# Reshaping a minibinder against the ferric iron reductase FhuF

How does a small protein grip a surface that mixes exposed backbone, oily side chains and abundant positive charge? That is the problem at this site on FhuF, a ferric iron reductase from Bacillaceae, where a strand edge lies beside helices bearing lysines, arginines and aromatic rings.

Target sequence: MSLPFVQKQSEQIEATNLILPETCEAYIHKLGKAIDSPSLLVSASQFSKWYARAFACRALKLQTTDGKCIDVSLEKTIIHIDSAGDKWKQEIELLSRKPITASWDETIYKVFCDHLTPIWRTLNEITKIPMPTLWENTAVRVFSLYEKAFAKNADMKFRDQLNKDLHYLVYEASGELFGETSNPLYPFYTGDAGTRRRKTCCFYYKTGEGNYCTACPKVCEKS

Starting binder: MTFEIEVDDDGNVILYGPAPLYDPNGEPDEVKSRIVTWFGGATEEEIEAARQRIRRRVEELRRQR

Computed backbone of the complex, before any changes:
Amino acid sequence: MSLPFVQKQSEQIEATNLILPETCEAYIHKLGKAIDSPSLLVSASQFSKWYARAFACRALKLQTTDGKCIDVSLEKTIIHIDSAGDKWKQEIELLSRKPITASWDETIYKVFCDHLTPIWRTLNEITKIPMPTLWENTAVRVFSLYEKAFAKNADMKFRDQLNKDLHYLVYEASGELFGETSNPLYPFYTGDAGTRRRKTCCFYYKTGEGNYCTACPKVCEKS
Amino acid sequence: MTFEIEVDDDGNVILYGPAPLYDPNGEPDEVKSRIVTWFGGATEEEIEAARQRIRRRVEELRRQR
């Protein structure tokens, strides 16, 4: 008999709410409760790791595979939130579904300058999480996409495309496409995937379900 | 109708599936623009329930078109 204890906490918000300090803070506070986080800063770190993987990497994947971008504007991105049951469940829905042919610069601008970067700045404002932490959380997901997830079954020609696209994202794309003065992914592209270490802490170990991440700088310092 | 699933280093489960068409001239959702994330993991039963919910929703919207 578990039905009386199931609490439905369903809501949806436009991603535009994540660039408004008061509504972003309310969202991050709710997330933090669900993951037993000790602070808004720790909660913002976990959100940025997840959002970069679920949202940004999906859009970059489309550019690499098809040379296309979908409309990922904040007002066309719906976040459904359901914290009932055992786990925080979050569902992203993109209202515009038809991809259009786009350059890499157009895709980077739409995904970062017009979407992620304003959210990162709002998180920095309300929680004081350092921008380098947010960008490294992002960079780790982007590097993993190209070095691990895509590469698993890629033939040689596709692997060459993956290397070319990651090189563009890290070395050639200007900071302005990210809404920054310099390319924010470049500082974190050190070593190979198997040897790369984070420069900043992601704070996963401070959550109730958390442990040290694989590349955690605190683990290296202790071991 | 196809789904993709990933598990990240933190144990979160990410399901990628089709979303309802908003374009009146509708193309299939080849991007799998519905993204469901369970923080801390999900059972096979939870994942399959989400797949079935998404399938039913897509089918309902296609019948209304």
């Amino acid at each position: 008999m578990s039905l009386p204890f199931v609490q439905k906490q369903s809501e949806q918000i436009e991603a535009t709410n994540l660039i408004l300090p008061e509504t972003c803070e309310a969202y991050i506070h709710k997330l933090g409760k669900a993951i037993d986080s000790p602070s808004l800063l720790v909660s913002a770190s976990q959100f940025s790791k997840w959002y970069a993987r679920a949202f940004a990497c999906r859009a970059l994947k489309l550019q690499t595979t098809d040379g296309k971008c979908i409309d990922v504007s904040l007002e066309k991105t719906i976040i459904h939130i359901d914290s009932a049951g055992d786990k925080w469940k979050q569902e992203i829905e993109l209202l515009s579904r038809k991809p259009i042919t786009a350059s890499w610069d157009e895709t980077i601008y739409k995904v970062f300058c017009d979407h992620l970067t304003p959210i990162w700045r709002t998180l920095n404002e309300i929680t004081k999480i350092p921008m380098p932490t947010l960008w490294e959380n992002t960079a780790v997901r982007v590097f993993s996409l190209y070095e691990k997830a895509f590469a698993k079954n890629a033939d040689m020609k596709f692997r060459d495309q993956l290397n070319k696209d990651l090189h563009y994202l890290v070395y050639e794309a200007s900071g302005e496409l990210f809404g920054e003065t310099s390319n924010p992914l470049y500082p974190f592209y050190t070593g190979d995937a198997g040897t790369r270490r984070r420069k900043t802490c992601c704070f996963y170990y401070k959550t109730g379900e958390g442990n040290y991440c694989t590349a955690c700088p605190k683990v290296c310092e202790k071991s | 109708m196809t789904f993709e699933i990933e598990v990240d280093d933190d144990g979160n489960v990410i399901l990628y599936g089709p979303a309802p068409l908003y374009d009146p001239n509708g193309e299939p959702d080849e991007v799998k623009s519905r993204i469901v994330t369970w923080f801390g993991g999900a059972t096979e039963e939870e994942i399959e329930a989400a797949r079935q919910r998404i399938r039913r929703r897509v089918e309902e919207l296609r019948r209304q078109r």

All structures and outcomes here are computed predictions, not laboratory measurements.

At the start, the binder's third strand and the following loop pair with the backbone of target Trp88, Gln90 and Ile92. Each round mutates the parent sequence, meaning the best design so far.

## Round 1: Tyrosine in place of Arg34

Binder Arg34, on the third strand, forms salt bridges with target Glu91 and Glu93. Tyrosine here is predicted to boost binding greatly and joins the parent sequence.

The ring lies against both glutamates and hydrogen-bonds to Glu93, while binder Val31 gains a backbone bond to target Ser96. Tyrosine suits strands, so better pairing may outweigh the lost charge attraction.

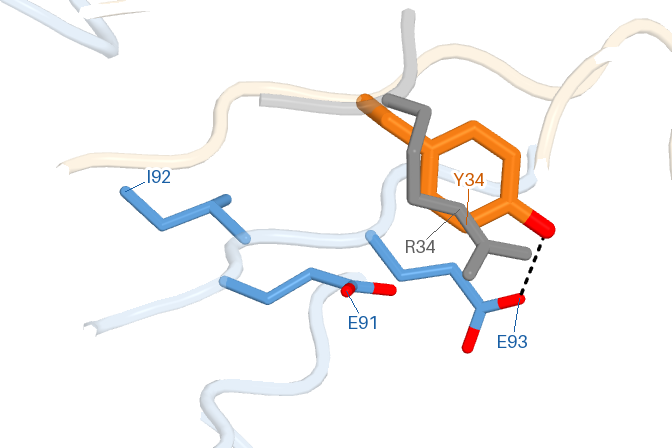
Tyrosine in place of Arg34 beside target Glu91, Ile92 and Glu93, with the old side chain gray, the new one orange and target residues blue. Here and below, any dashes link polar atoms that lie close in one sampled model; the discussion ignores those that don't recur across predictions.

## Round 2: Glutamine in place of Leu21

Binder Leu21, on the second strand, rests against target Ile70. With glutamine, predicted affinity is much lower, so leucine stays.

Glutamine finds no lasting partner. A polar amide probably cannot replace the hydrophobic contact between two branched side chains.

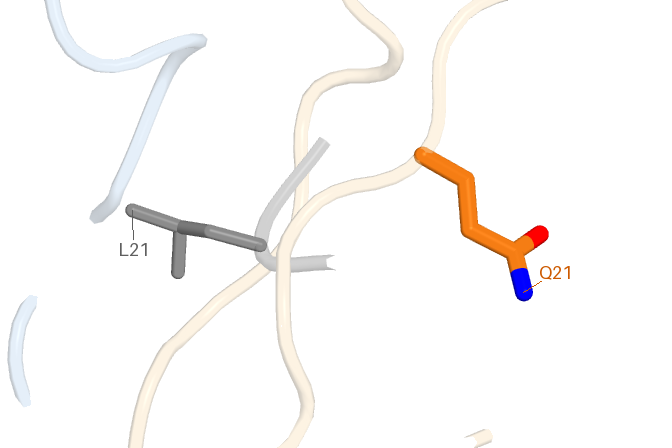
Glutamine in place of Leu21, with the old binder superimposed on the new pose.

## Round 3: Tryptophan in place of Gly26

Gly26, in a binder loop, only grazes target Lys98. The tryptophan variant comes out far behind in the prediction and is dropped.

It cannot be placed reliably on the target, so its contacts are unknown. The loop may need glycine's small size or backbone freedom.

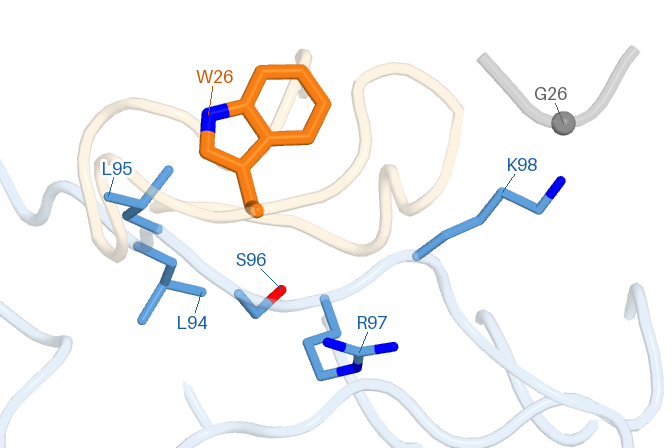
Tryptophan in place of Gly26, overlaid on the earlier pose beside target Leu94 through Lys98.

## Round 4: Alanine in place of Gly40

Binder Gly40, in the loop after the third strand, hydrogen-bonds through its backbone to target Lys87. The predicted effect of alanine is strongly negative, and glycine remains.

Alanine touches target Glu209, but the Lys87 bond disappears. Even a methyl group may disfavor the loop shape that makes this bond possible.

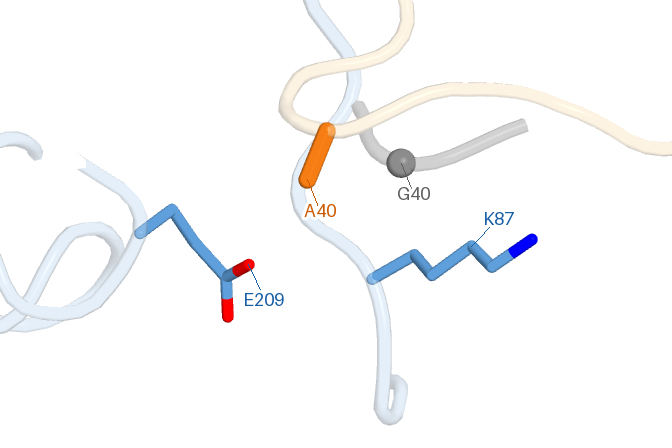
Alanine in place of Gly40, with target Lys87 and Glu209.

## Round 5: Tyrosine in place of Lys32

On the binder's third strand, Lys32 touches target Leu95 and forms a salt bridge with Glu93. Tyrosine comes out ahead in the prediction and is carried forward.

It lies against target Arg97 and makes a hydrogen bond involving backbone with Arg58. Binder Tyr22 and Pro28 also settle against target Asp66. This broader contact may compensate for losing the salt bridge and the backbone bond to target Ser96.

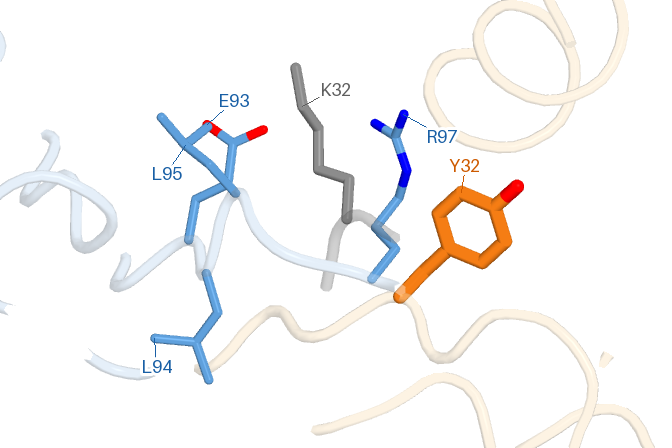
Tyrosine in place of Lys32, with target Glu93, Leu94, Leu95 and Arg97.

## Round 6: Tryptophan in place of Phe39

Phe39, in a binder loop, nestles among target Leu31, Ile35, Trp50, Trp88, Lys89 and Gln90. Tryptophan is predicted to diminish binding and is not kept.

It retains the hydrophobic neighbors and the backbone bond to Trp88, but trades Lys89 and Gln90 for target Gln46. The larger ring may seat differently, disturbing contacts elsewhere, such as binder Tyr22 against target Asp66.

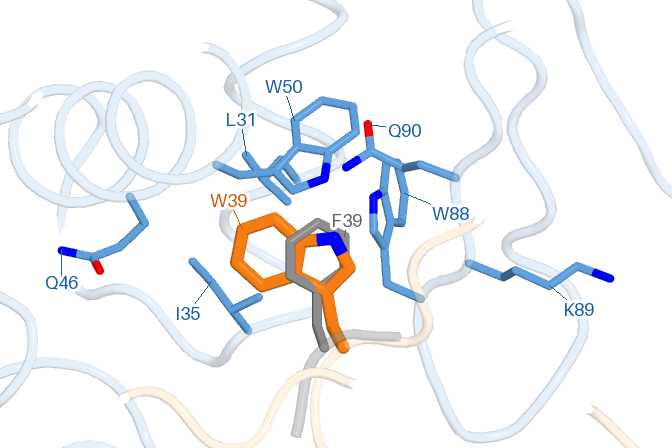
Tryptophan in place of Phe39, near target Leu31, Ile35, Gln46, Trp50 and Trp88.

## Round 7: Asparagine in place of Glu6, threonine of Ile14, alanine of Val31, glycine of Ser33

All four lie on binder strands. Glu6 forms a salt bridge with target Arg53, which Ile14 also touches. Val31 meets target Leu62, Ile70 and Pro99, while Ser33 hydrogen-bonds to target Arg58 and rests on Leu94. Predicted affinity is much lower, and the parent sequence stands.

Asparagine and threonine both hydrogen-bond to target Arg53, alanine loses Leu62, and glycine keeps only its backbone bond to Leu94. Lost charge pairing and thinner packing are plausible causes, though no single mutation can be blamed.

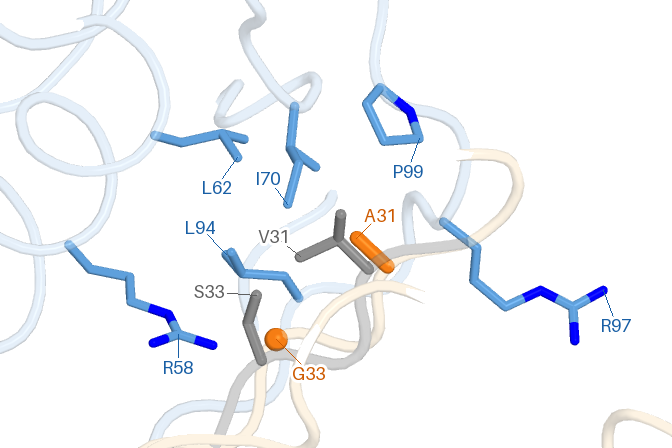
Alanine in place of Val31 and glycine in place of Ser33, near target Arg58, Leu62, Ile70, Leu94 and Pro99.

## Round 8: Leucine in place of Asp10, Val31 and Phe39, alanine in place of Pro28

In the binder's loops, Asp10 pairs with target Lys49 and Arg141 and touches Tyr204, while Pro28 meets target Asp66, Lys68 and Pro99. Binder Val31 and Phe39 occupy the hydrophobic patches described above. The combination falls far behind in the prediction and is discarded.

Binder Leu10 has no stable contact, and the other three positions each lose neighbors. The cost could lie in the missing salt bridges, the reduced packing or both.

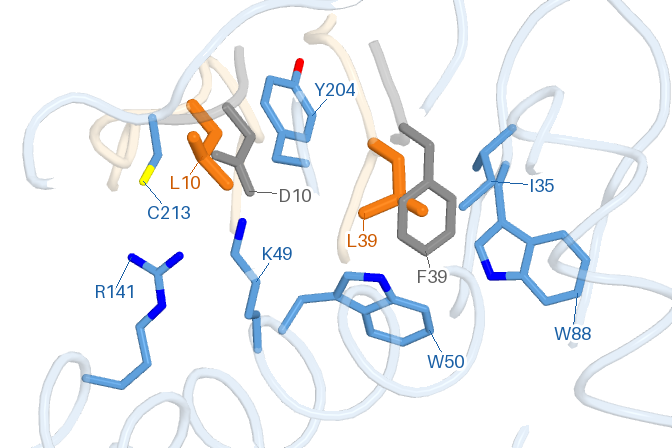
Leucine in place of Phe39 and Asp10, near target Lys49, Trp50, Trp88, Arg141 and Tyr204.

## Round 9: Alanine in place of Tyr34

Binder Tyr34 lies across target Glu91 and Glu93, hydrogen-bonding to the latter. The predicted effect of alanine is negative, so the parent sequence is unchanged.

The methyl group scarcely reaches the target strand. Binder Tyr32 takes up a hydrogen bond to Glu93, which may partly offset the missing ring.

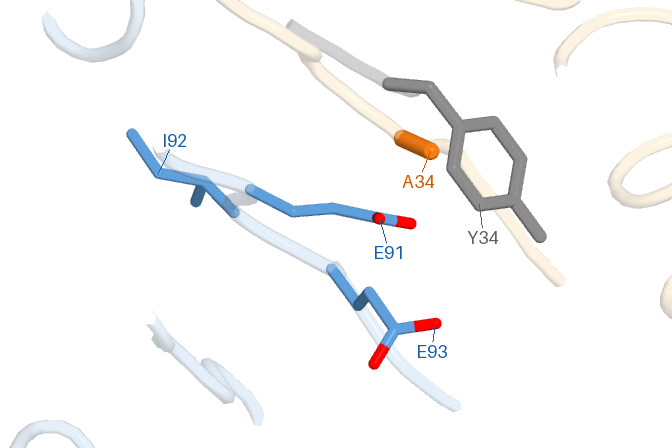
Alanine in place of Tyr34, with target Glu91, Ile92 and Glu93.

## Round 10: Valine in place of Met1 and Ser33, asparagine of Asp29, phenylalanine of Trp38

Binder Met1 has no regular target partner. On the third strand, Asp29 brushes target Arg97 and Pro99, Ser33 engages target Arg58 and Leu94, and Trp38 leans on target Lys89. Together the mutations are predicted to diminish binding sharply, and the set is dropped.

Asn29 gains a backbone bond to target Lys98, Phe38 keeps Lys89, and Val1 stays free. Val33 retains Leu94 but has no hydroxyl to offer Arg58. That loss may matter, but it is not tested alone.

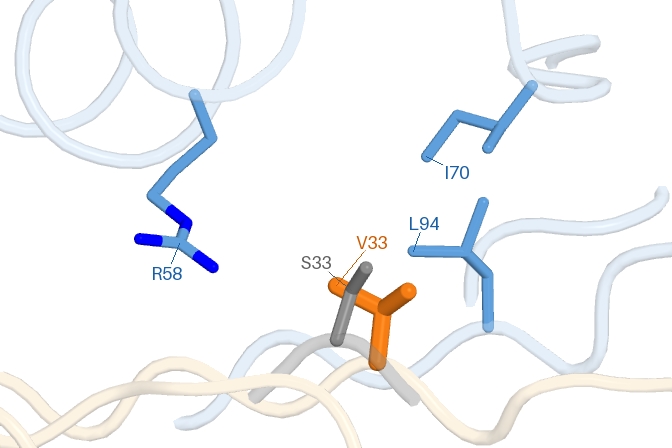
Valine in place of Ser33, with target Arg58, Ile70 and Leu94.

## Round 11: Arginine in place of Pro18

Binder Pro18, on the second strand, makes a backbone hydrogen bond to target Arg58. With arginine, predicted affinity is about the same, and proline stays.

Arginine loses that bond and only skims target Leu62. Gains elsewhere, including a backbone bond from binder Asp29 to target Lys98, may balance the losses.

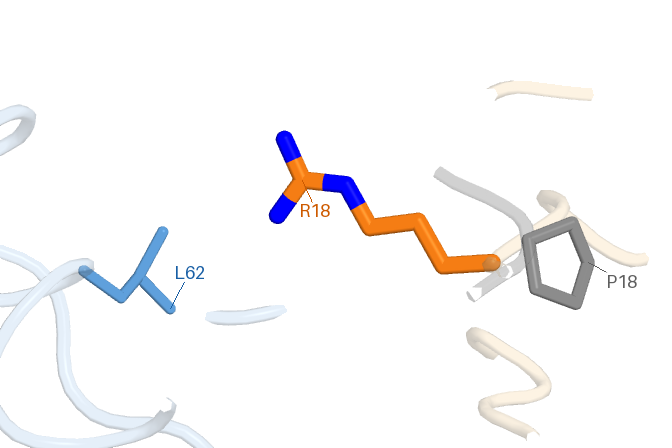
Arginine in place of Pro18 near target Leu62, with the old binder superimposed on the new pose.

## Round 12: Phenylalanine in place of Gly41

Binder loop residue Gly41 makes only glancing contact with target Lys87. Phenylalanine comes out far behind in the prediction and is rejected.

The ring adds no real contact, and the binder shifts, taking its Pro28 off target Asp66 and Lys68. As at position 40, the loop may depend on glycine's flexibility.

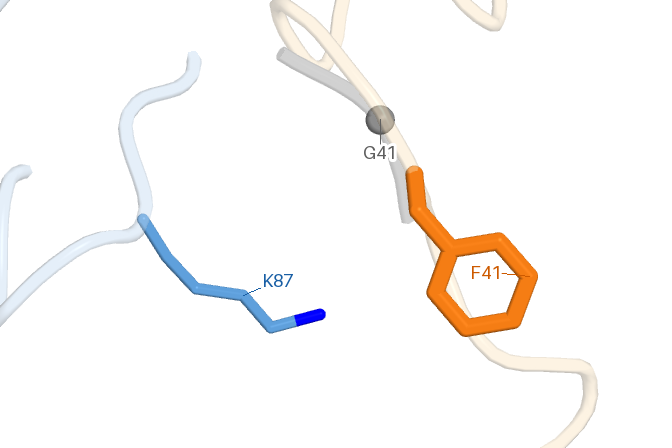
Phenylalanine in place of Gly41, with target Lys87.

## Round 13: Asparagine in place of Glu27, alanine of Tyr34, phenylalanine of Trp38, glutamate of Arg56

Glu27, in a binder loop, forms a salt bridge with target Lys68. Tyr34 covers target Glu91 and Glu93, Trp38 touches target Lys89, and Arg56, on the binder's helix, has no lasting target contact. Predicted affinity is higher, and all four enter the parent sequence.

Phe38 touches target Ala84 as well as Lys89, Ala34 grazes target Ile92, and Asn27 and Glu56 have no firm partners. The binder repositions: its Glu4 gains a salt bridge to target Arg58 and its Glu6 one to Lys61, while Asp10 leaves target Tyr204.

The new charge pairs may explain the gain, but no mutation earns individual credit. Alanine at 34 is unfavorable alone in round 9, so its companions apparently offset or alter its effect.

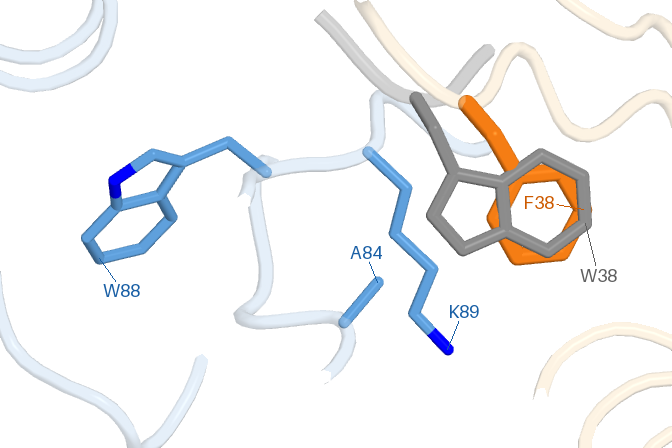
Phenylalanine in place of Trp38, with target Ala84, Trp88 and Lys89.

## Round 14: Tryptophan in place of Asp29 and Thr37, glycine of Ser33, leucine of Ile35

Binder Asp29, Ser33, Ile35 and Thr37 pair with the backbone of target Lys98, Leu94, Ile92 and Gln90, respectively. Ile35 also contacts target Ala54 and Arg58. The predicted effect is strongly negative, and none of the mutations is kept.

No trustworthy bound arrangement emerges, so contacts cannot explain this. Removing two strand-favoring, beta-branched residues while adding glycine and bulky rings may disrupt the pairing strand.

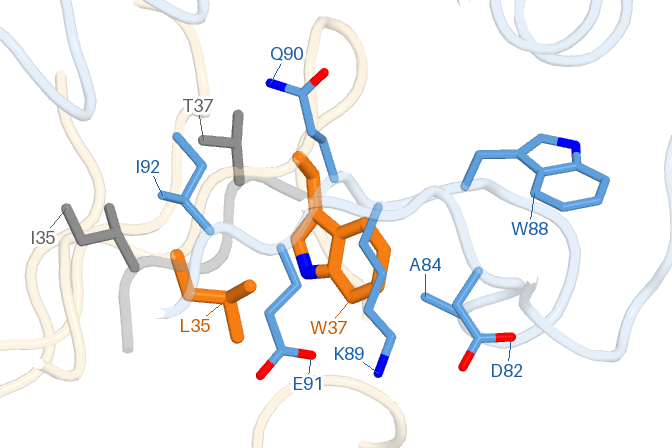
Leucine in place of Ile35 and tryptophan in place of Thr37, overlaid on the earlier pose near target Trp88 through Ile92.

## Round 15: Alanine in place of Glu4

Binder Glu4, on the first strand, forms salt bridges with target Arg58 and Lys61. Alanine is predicted to diminish binding, so glutamate stays.

Alanine holds neither partner. Because this mutation comes alone, it offers the clearest suggestion that charge pairing with this target helix matters.

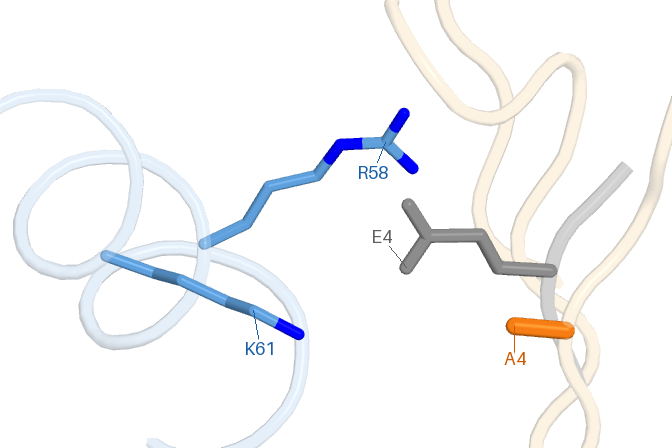
Alanine in place of Glu4, with target Arg58 and Lys61.

## The resulting design

The best design comes from round 13, and its predicted affinity is much higher than that of the start. It carries asparagine in place of Glu27, tyrosine of Lys32, alanine of Arg34, phenylalanine of Trp38 and glutamate of Arg56.

Final binder: MTFEIEVDDDGNVILYGPAPLYDPNGNPDEVYSAIVTFFGGATEEEIEAARQRIRERVEELRRQR

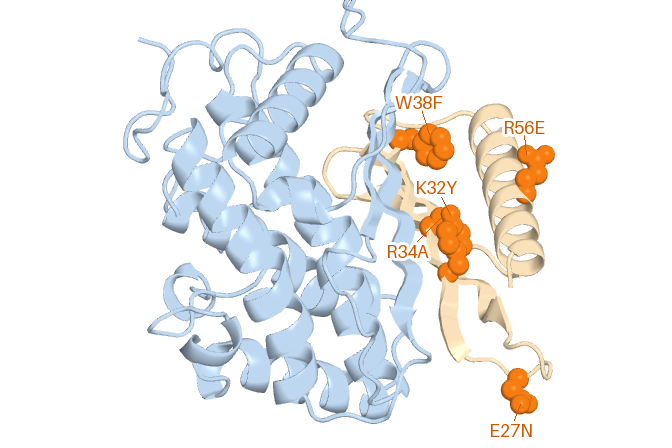
The whole complex, with the target pale blue, the binder pale orange and side chains that differ from the start as orange spheres.

## What this target wants from a binder

The predictions favor a binder strand and adjoining loop paired with the target backbone from Trp88 to Lys98. Along it, binder Tyr32 now meets target Glu93, Ser33 rests on target Leu94, Ile35 on target Ala54 and Arg58, and Phe38 on target Ala84 and Lys89. Beside target Trp50 and Trp88, phenylalanine is preferred at binder position 39. At 34, tyrosine does best in single mutations, although alanine works in combination.

They also favor acidic side chains at binder positions 4, 6 and 10, facing target Lys49, Arg53, Arg58, Lys61 and Arg141, though only position 4 is tested alone.

The predictions argue against swapping binder Leu21 for polar glutamine, enlarging Phe39, or replacing the loop glycines at 26, 40 and 41. Every variant lacking Ser33 also fares poorly, but always alongside other mutations.